Student: The target is a DUF4145 domain-containing protein from Pseudomonadota, and the binder is a nanobody.

Target sequence: MTNEFTINRQQGQKITSLCRECHRETKHEVITEATLSGSHGPAEYPIEWSIEHQVIRCLGCETISFRKTTGSDQDYVQVGEDEWEYQPLIEVYPNPREGRQALTDASLLPDKIQRIYEESLQAINDTQPVLCGIGIRAIIETVCKDKSATGGDLFNKINSLVGLGVLTQDGANILHKLRTMGNDAAHEVKPHSLKELGLAFDVVDHLLLGVYILPEHAKKTFK

Starting design: AVQLQASGGGFVQPGGSLRLSCAASGFLFDGAILGWFRQAPGKEREFVSYIRLGGSDTYYADSVKGRFTISRDNSKNTVYLQMNSLRAEDTATYYCAKGYPGSETYSVSNVRYWGQGTQVTVSS

This is the structural model for those sequences.
Amino acid sequence: MTNEFTINRQQGQKITSLCRECHRETKHEVITEATLSGSHGPAEYPIEWSIEHQVIRCLGCETISFRKTTGSDQDYVQVGEDEWEYQPLIEVYPNPREGRQALTDASLLPDKIQRIYEESLQAINDTQPVLCGIGIRAIIETVCKDKSATGGDLFNKINSLVGLGVLTQDGANILHKLRTMGNDAAHEVKPHSLKELGLAFDVVDHLLLGVYILPEHAKKTFK
Amino acid sequence: AVQLQASGGGFVQPGGSLRLSCAASGFLFDGAILGWFRQAPGKEREFVSYIRLGGSDTYYADSVKGRFTISRDNSKNTVYLQMNSLRAEDTATYYCAKGYPGSETYSVSNVRYWGQGTQVTVSS
Repeated sequence: MTNEFTINRQQGQKITSLCRECHRETKHEVITEATLSGSHGPAEYPIEWSIEHQVIRCLGCETISFRKTTGSDQDYVQVGEDEWEYQPLIEVYPNPREGRQALTDASLLPDKIQRIYEESLQAINDTQPVLCGIGIRAIIETVCKDKSATGGDLFNKINSLVGLGVLTQDGANILHKLRTMGNDAAHEVKPHSLKELGLAFDVVDHLLLGVYILPEHAKKTFK
Repeated sequence: AVQLQASGGGFVQPGGSLRLSCAASGFLFDGAILGWFRQAPGKEREFVSYIRLGGSDTYYADSVKGRFTISRDNSKNTVYLQMNSLRAEDTATYYCAKGYPGSETYSVSNVRYWGQGTQVTVSS
């Protein structure tokens, strides 16, 4: 058998990895590790490969991540004219490089809104535009119910939030563009682009910050 | 089977030079990580230098930086270690080694295959 499985060969080693909490490259310690390795191809010139599975701890903030490195003796990519670099496939979980970050202190949101918010955030980060759009609408409707803003439809509910002073007119205009572009006008349903949903999500972040998070901070700060 | 044959060791006076060779077989040479470790009597085996053969990446231990040069000859499947300005503290058995492909550090724990050693003795 040409495959080999080892554990903790790298325990205690320090590596550099992007930390999702520090938002920069930091040194991490390998807490534990399991590696599968082997070879394939012609017996005379086998290509060696390895798959490293690491639990790592950021030495800056103690955040723990999972890091998977898949490599072989042939992992080269072109990085310029006549330039090649060895680049194994590196995956870190949770992903520190991509995706929209949650609001700071999202735990201060009402439980129902917090759940919808977290699911909507996951949807945009997983490239699920239809689910994200549904989630954004659900957040707006739930805020309207909580703040006794009324309206027979989403158009009037958005405008009611402006009237209550919790949404700017410019924020409302953005949400109205989302409402009309993906709606069933002329019986068409089209998913919004991730760029459009990102902008709408920015408006939702500012709405939730202003309605729920900052008032709680203000109560603690200015008794 | 992976084989790493080190040669070129010997006796040399301080300030002298030696060139070690590691002839490699049994794997795809052009993509591998090959390097040198050394072990002095009574000490732990320690990293000296490595080269990733599919690019221009070379690395050296601080104790040898500026004095030792690692290189390769693909036509002979051979890696070389040119050791200049040798000191008594460089006396050791030198081992050629092949590492795991995906490792980001090069230490004894990241070596998959060891060659036979070649003795280097620097007389004080």

How does the nanobody sit?

Tutor: It leans mainly on CDR3. Numbering each chain sequentially, binder Lys98, Arg112 and Tyr113 gather around target Glu48, while binder Thr105, Ser107, Ser109 and Asn110 hydrogen-bond to target Gln13. CDR1 reaches target Gln74 and Tyr76, and CDR2 meets target Tyr86. All these structures and binding effects, however plausible, are computed rather than measured.

Student: What does p.Pro101Val do in CDR3?

Tutor: The proline rests against target Glu48, Trp49 and Ser72, its backbone hydrogen-bonded to Tyr86. Predicted binding is essentially unchanged, so proline stays. Valine touches target Trp49, Ser50, Ser72, Tyr76 and Tyr86, which may offset losses that include binder Lys98's salt bridge to target Asp73.

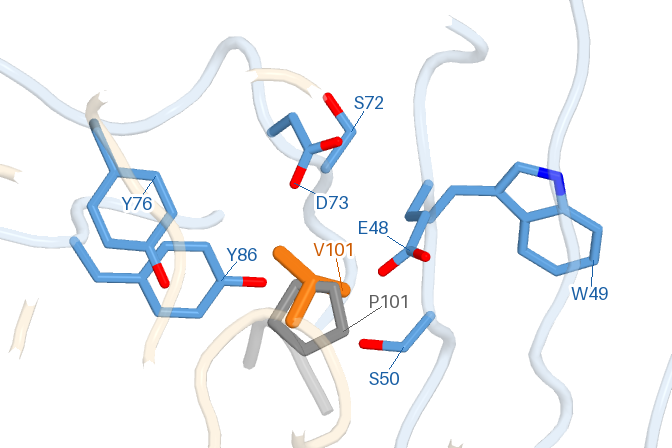
The replacement p.Pro101Val, with the old side chain gray, the new one orange, and target residues including Trp49, Ser72 and Tyr86 blue. Each close-up shows one of several predicted models, with close polar atoms joined by dashes; the text follows the consensus of the predictions, so the two can differ.

Student: And p.Tyr100Leu, next door?

Tutor: The tyrosine hydrogen-bonds to target Glu4 and lies against Arg9 and Ser37. This candidate scores far below the starting design and is dropped. It cannot be placed reliably on the target; perhaps leucine is a poor substitute for the broad aromatic ring.

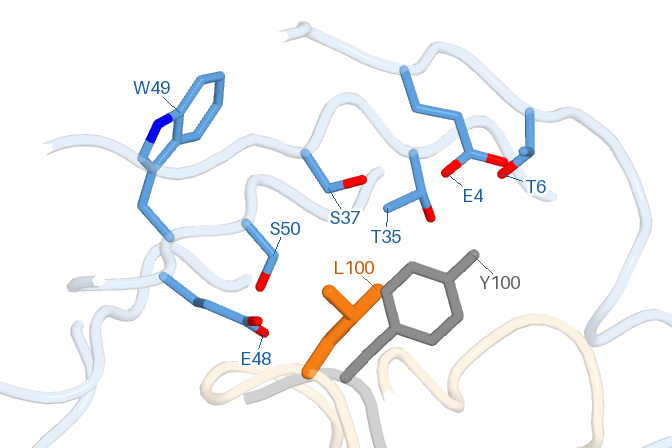
The site of p.Tyr100Leu, with target residues including Glu4, Ser37 and Glu48.

Student: What about p.Ser103Gly, in the same loop?

Tutor: The serine only grazes target Gln10 and Glu52. Predicted binding is greatly reduced, so serine is kept. No trustworthy complex emerges, which such faint contacts do not explain. Glycine may make the loop too flexible.

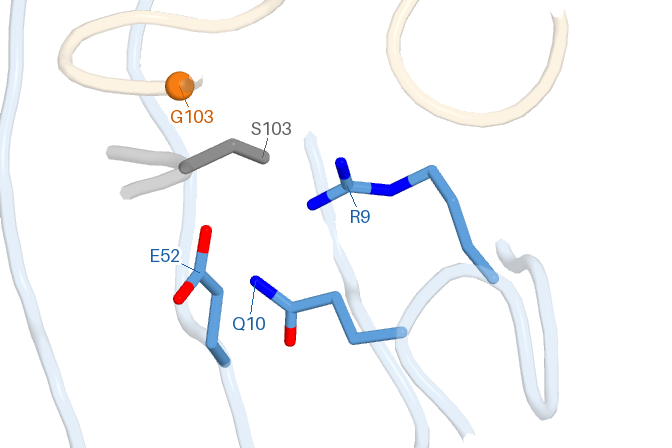
Target Arg9, Gln10 and Glu52 around p.Ser103Gly.

Student: How does p.Ser109Ala fare?

Tutor: This CDR3 serine hydrogen-bonds to target Gln13, and both touches and hydrogen-bonds to Arg9. The candidate is expected to be a stronger binder and becomes the working design. Alanine retains the bond from its backbone to target Arg9. The hydroxyl seems dispensable, possibly because its bonds barely repay the cost of shedding water.

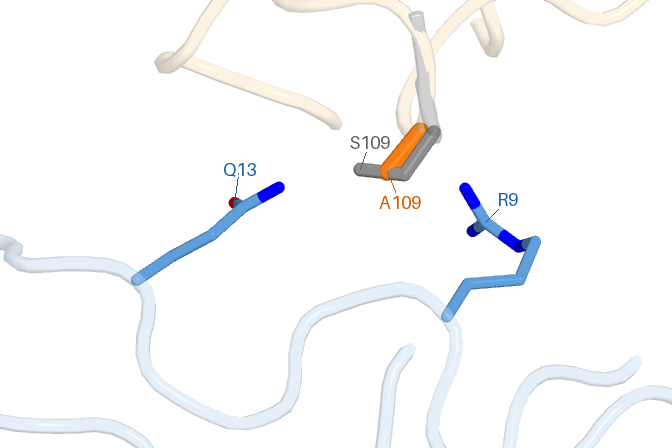
A view of p.Ser109Ala beside target Arg9 and Gln13.

Student: What happens in CDR2 with p.Asp57Asn?

Tutor: The aspartate brushes target Trp84 and Tyr86. Predicted binding is improved, and Asn57 joins Ala109 in the working design. Asparagine hydrogen-bonds to the backbone of target Trp84. Its amide can donate a hydrogen bond where a carboxylate cannot, which probably accounts for the gain.

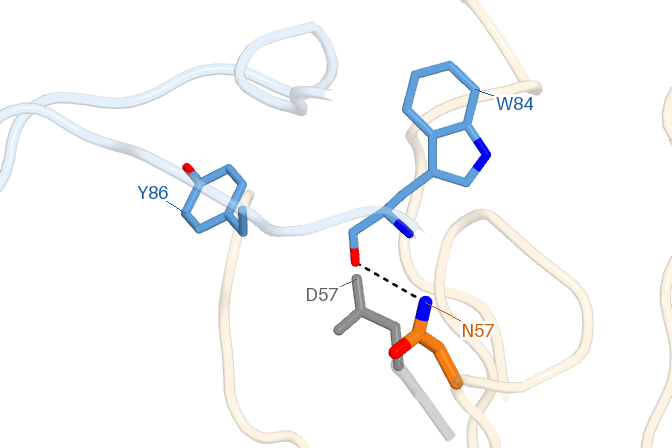
Target Trp84 and Tyr86 alongside p.Asp57Asn.

Student: Back in CDR3, what of p.Tyr113His?

Tutor: The tyrosine lies against target Glu48 and hydrogen-bonds to it. The candidate scores above the working design, so this replacement is carried forward too. Histidine keeps that bond, and binder Asn110 gains one to target Arg9. The smaller ring may let the loop settle more comfortably.

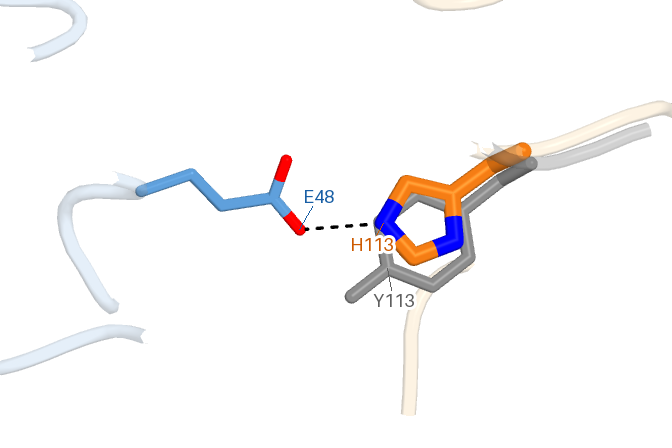
A close-up of p.Tyr113His with target Glu48.

Student: What does p.Leu53Pro do?

Tutor: This CDR2 leucine nestles against target Tyr76 and Trp84. With proline, the nanobody is expected to be a much weaker binder, so leucine stays. Proline hardly reaches Trp84. Although binder Gly102 gains a backbone bond to target Tyr86, binder Gly31 and Arg52 lose their hydrogen bonds to target Tyr76, and Asn57 loses its bond to target Trp84. Lost hydrophobic contact and a constrained backbone could both contribute.

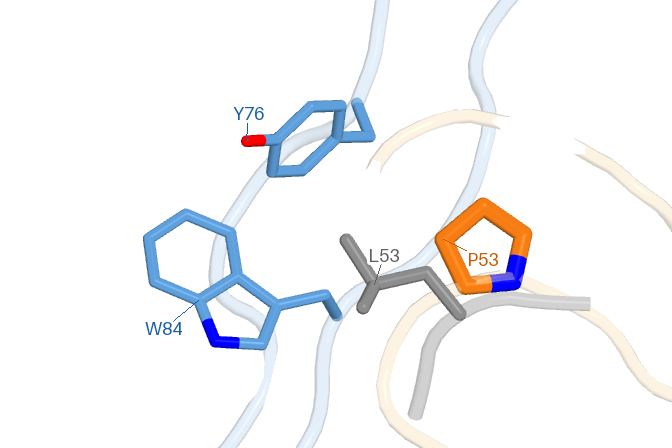
The site of p.Leu53Pro, with target Tyr76 and Trp84.

Student: And p.Gly26Ala, in CDR1?

Tutor: The glycine just skims target Pro46. The candidate scores about level with the working design and is not adopted. Alanine rests on Pro46, and binder Phe27 and Phe29 pick up target Tyr45. However, binder Leu28 loses target Pro46 and Ile47, and Gly31 loses target Tyr76, so the loop appears to trade one set of contacts for another.

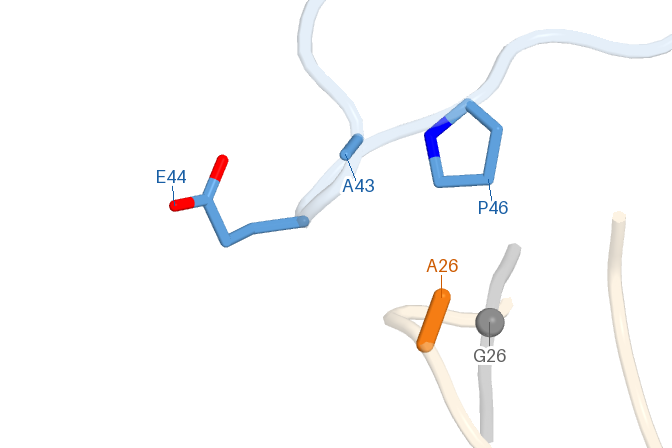
Target Ala43, Glu44 and Pro46 near p.Gly26Ala.

Student: How about p.Leu53Val?

Tutor: Again, the leucine sits against target Tyr76 and Trp84. Predicted binding is reduced, and leucine remains. Valine still touches both rings, but binder Gly31 and Arg52 lose their bonds to target Tyr76, and Asn110 its bond to target Arg9. Taken with proline, this suggests that leucine's reach helps hold the surrounding interface in register.

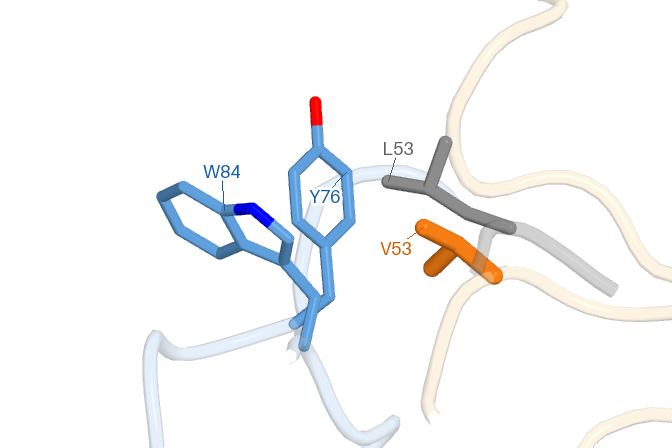
A view of p.Leu53Val beside target Tyr76 and Trp84.

Student: What follows from p.Lys98Asp?

Tutor: This CDR3 lysine forms salt bridges with target Glu48 and Asp73. The candidate scores far below the working design and is discarded. Its placement is too uncertain to assign contacts, but a negative charge beside those carboxylates would probably be repelled.

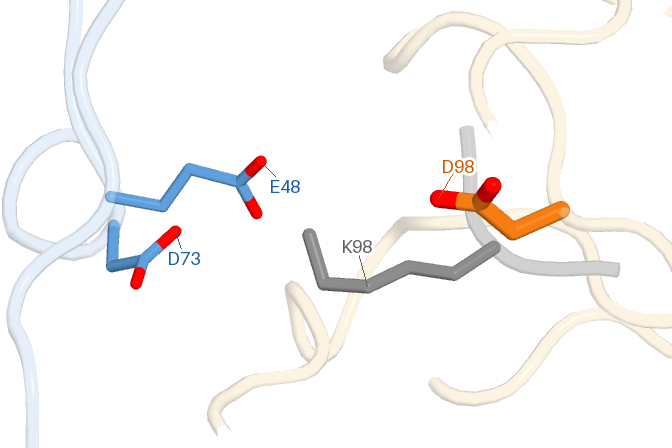
Target Glu48 and Asp73 around p.Lys98Asp.

Student: And p.His113Lys?

Tutor: The histidine hydrogen-bonds to target Glu48. A weaker binder is expected with lysine, so histidine is retained. Lysine finds no lasting partner on the target, and binder Arg52 loses its bond to target Tyr76. Tyrosine and histidine both reach Glu48, suggesting that a donor held on a ring matters more here than a flexible positive charge.

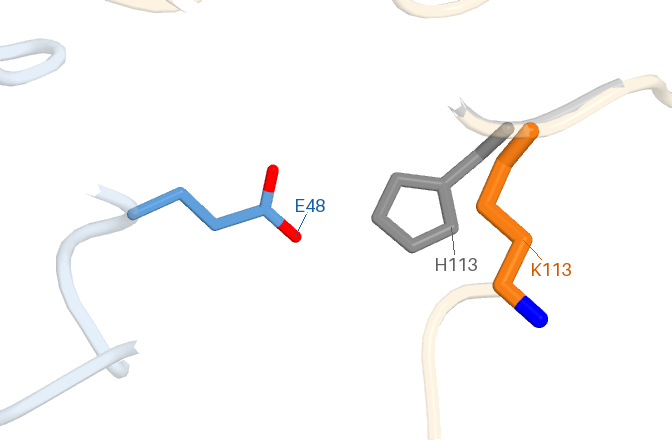
A close-up of p.His113Lys with target Glu48.

Student: How does p.Tyr100Asn compare?

Tutor: In the working design, the tyrosine leans on target Arg9 and Ser37. Predicted binding is sharply reduced, so tyrosine stays. Asparagine touches target Ser50 instead, while binder Asn110 loses its bonds to target Arg9 and Gln13, and Asn57 its bond to target Trp84. Since neither nonpolar leucine nor polar asparagine substitutes, the ring's size and shape probably matter.

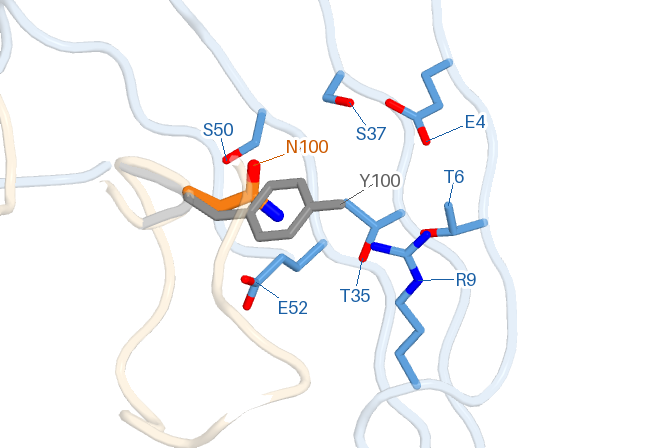
The site of p.Tyr100Asn, with target residues including Arg9, Ser37 and Ser50.

Student: What about p.Phe27Arg in CDR1?

Tutor: The phenylalanine makes only glancing contact with target Tyr45 and Pro46. This candidate scores below the working design and is set aside. Arginine lies against Tyr45, and its backbone bonds to that of target Glu44. Binder Val2 and Phe29 also gain contacts, but Leu28 loses target Pro46 and Ile47, and Gly31 loses target Tyr76. The same losses accompany the neutral p.Gly26Ala, so they alone do not explain the drop.

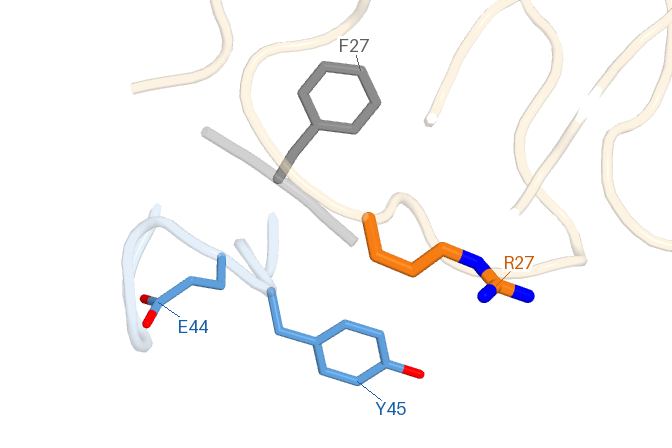
Target Glu44 and Tyr45 with p.Phe27Arg, the old binder overlaid on the new pose.

Student: What does p.Asn110Trp do?

Tutor: This CDR3 asparagine hydrogen-bonds to target Arg9 and Gln13. The candidate is expected to be a far weaker binder, so asparagine is kept. No dependable arrangement of the complex emerges. Tryptophan is probably too bulky for this polar spot and cannot reproduce the amide's bonds.

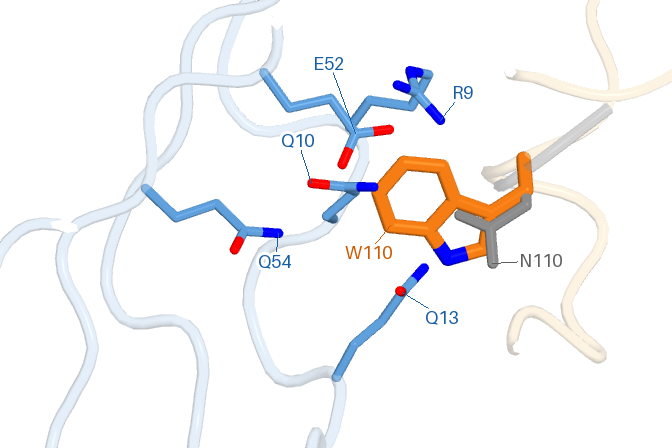
The p.Asn110Trp variant overlaid on the earlier design's pose, with target residues including Arg9, Gln10 and Gln13.

Student: Which design is best overall?

Tutor: The one carrying p.Asp57Asn + p.Ser109Ala + p.Tyr113His. It scores far above the starting design, and its interface is predicted with confidence.

Final design: AVQLQASGGGFVQPGGSLRLSCAASGFLFDGAILGWFRQAPGKEREFVSYIRLGGSNTYYADSVKGRFTISRDNSKNTVYLQMNSLRAEDTATYYCAKGYPGSETYSVANVRHWGQGTQVTVSS

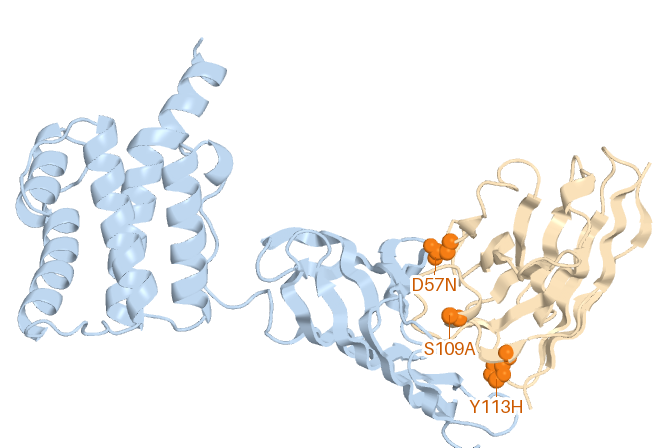
The whole final complex, with the target pale blue, the binder pale orange, and side chains that differ from the start as orange spheres.

Student: So what does this target want from a binder?

Tutor: The predictions favor a CDR3 that complements the target's acidic residues. Binder Lys98 pairs with target Glu48 and Asp73, Arg112 pairs with target Glu4 and Glu48, and His113 offers Glu48 a hydrogen bond from a compact ring. They also favor aromatic tyrosine at binder position 100, small alanine at 109, and an amide at 110 facing target Arg9 and Gln13. In CDR2, they prefer leucine at 53 against target Tyr76 and Trp84, and a neutral donor at 57 for the backbone of Trp84.

Valine at binder position 101 and alanine at 26 are tolerated without predicted gain. The predictions argue against a negative charge at 98, smaller nonaromatic residues at 100, proline or valine at 53, glycine at 103, a bulky ring at 110, lysine at 113 and arginine at 27.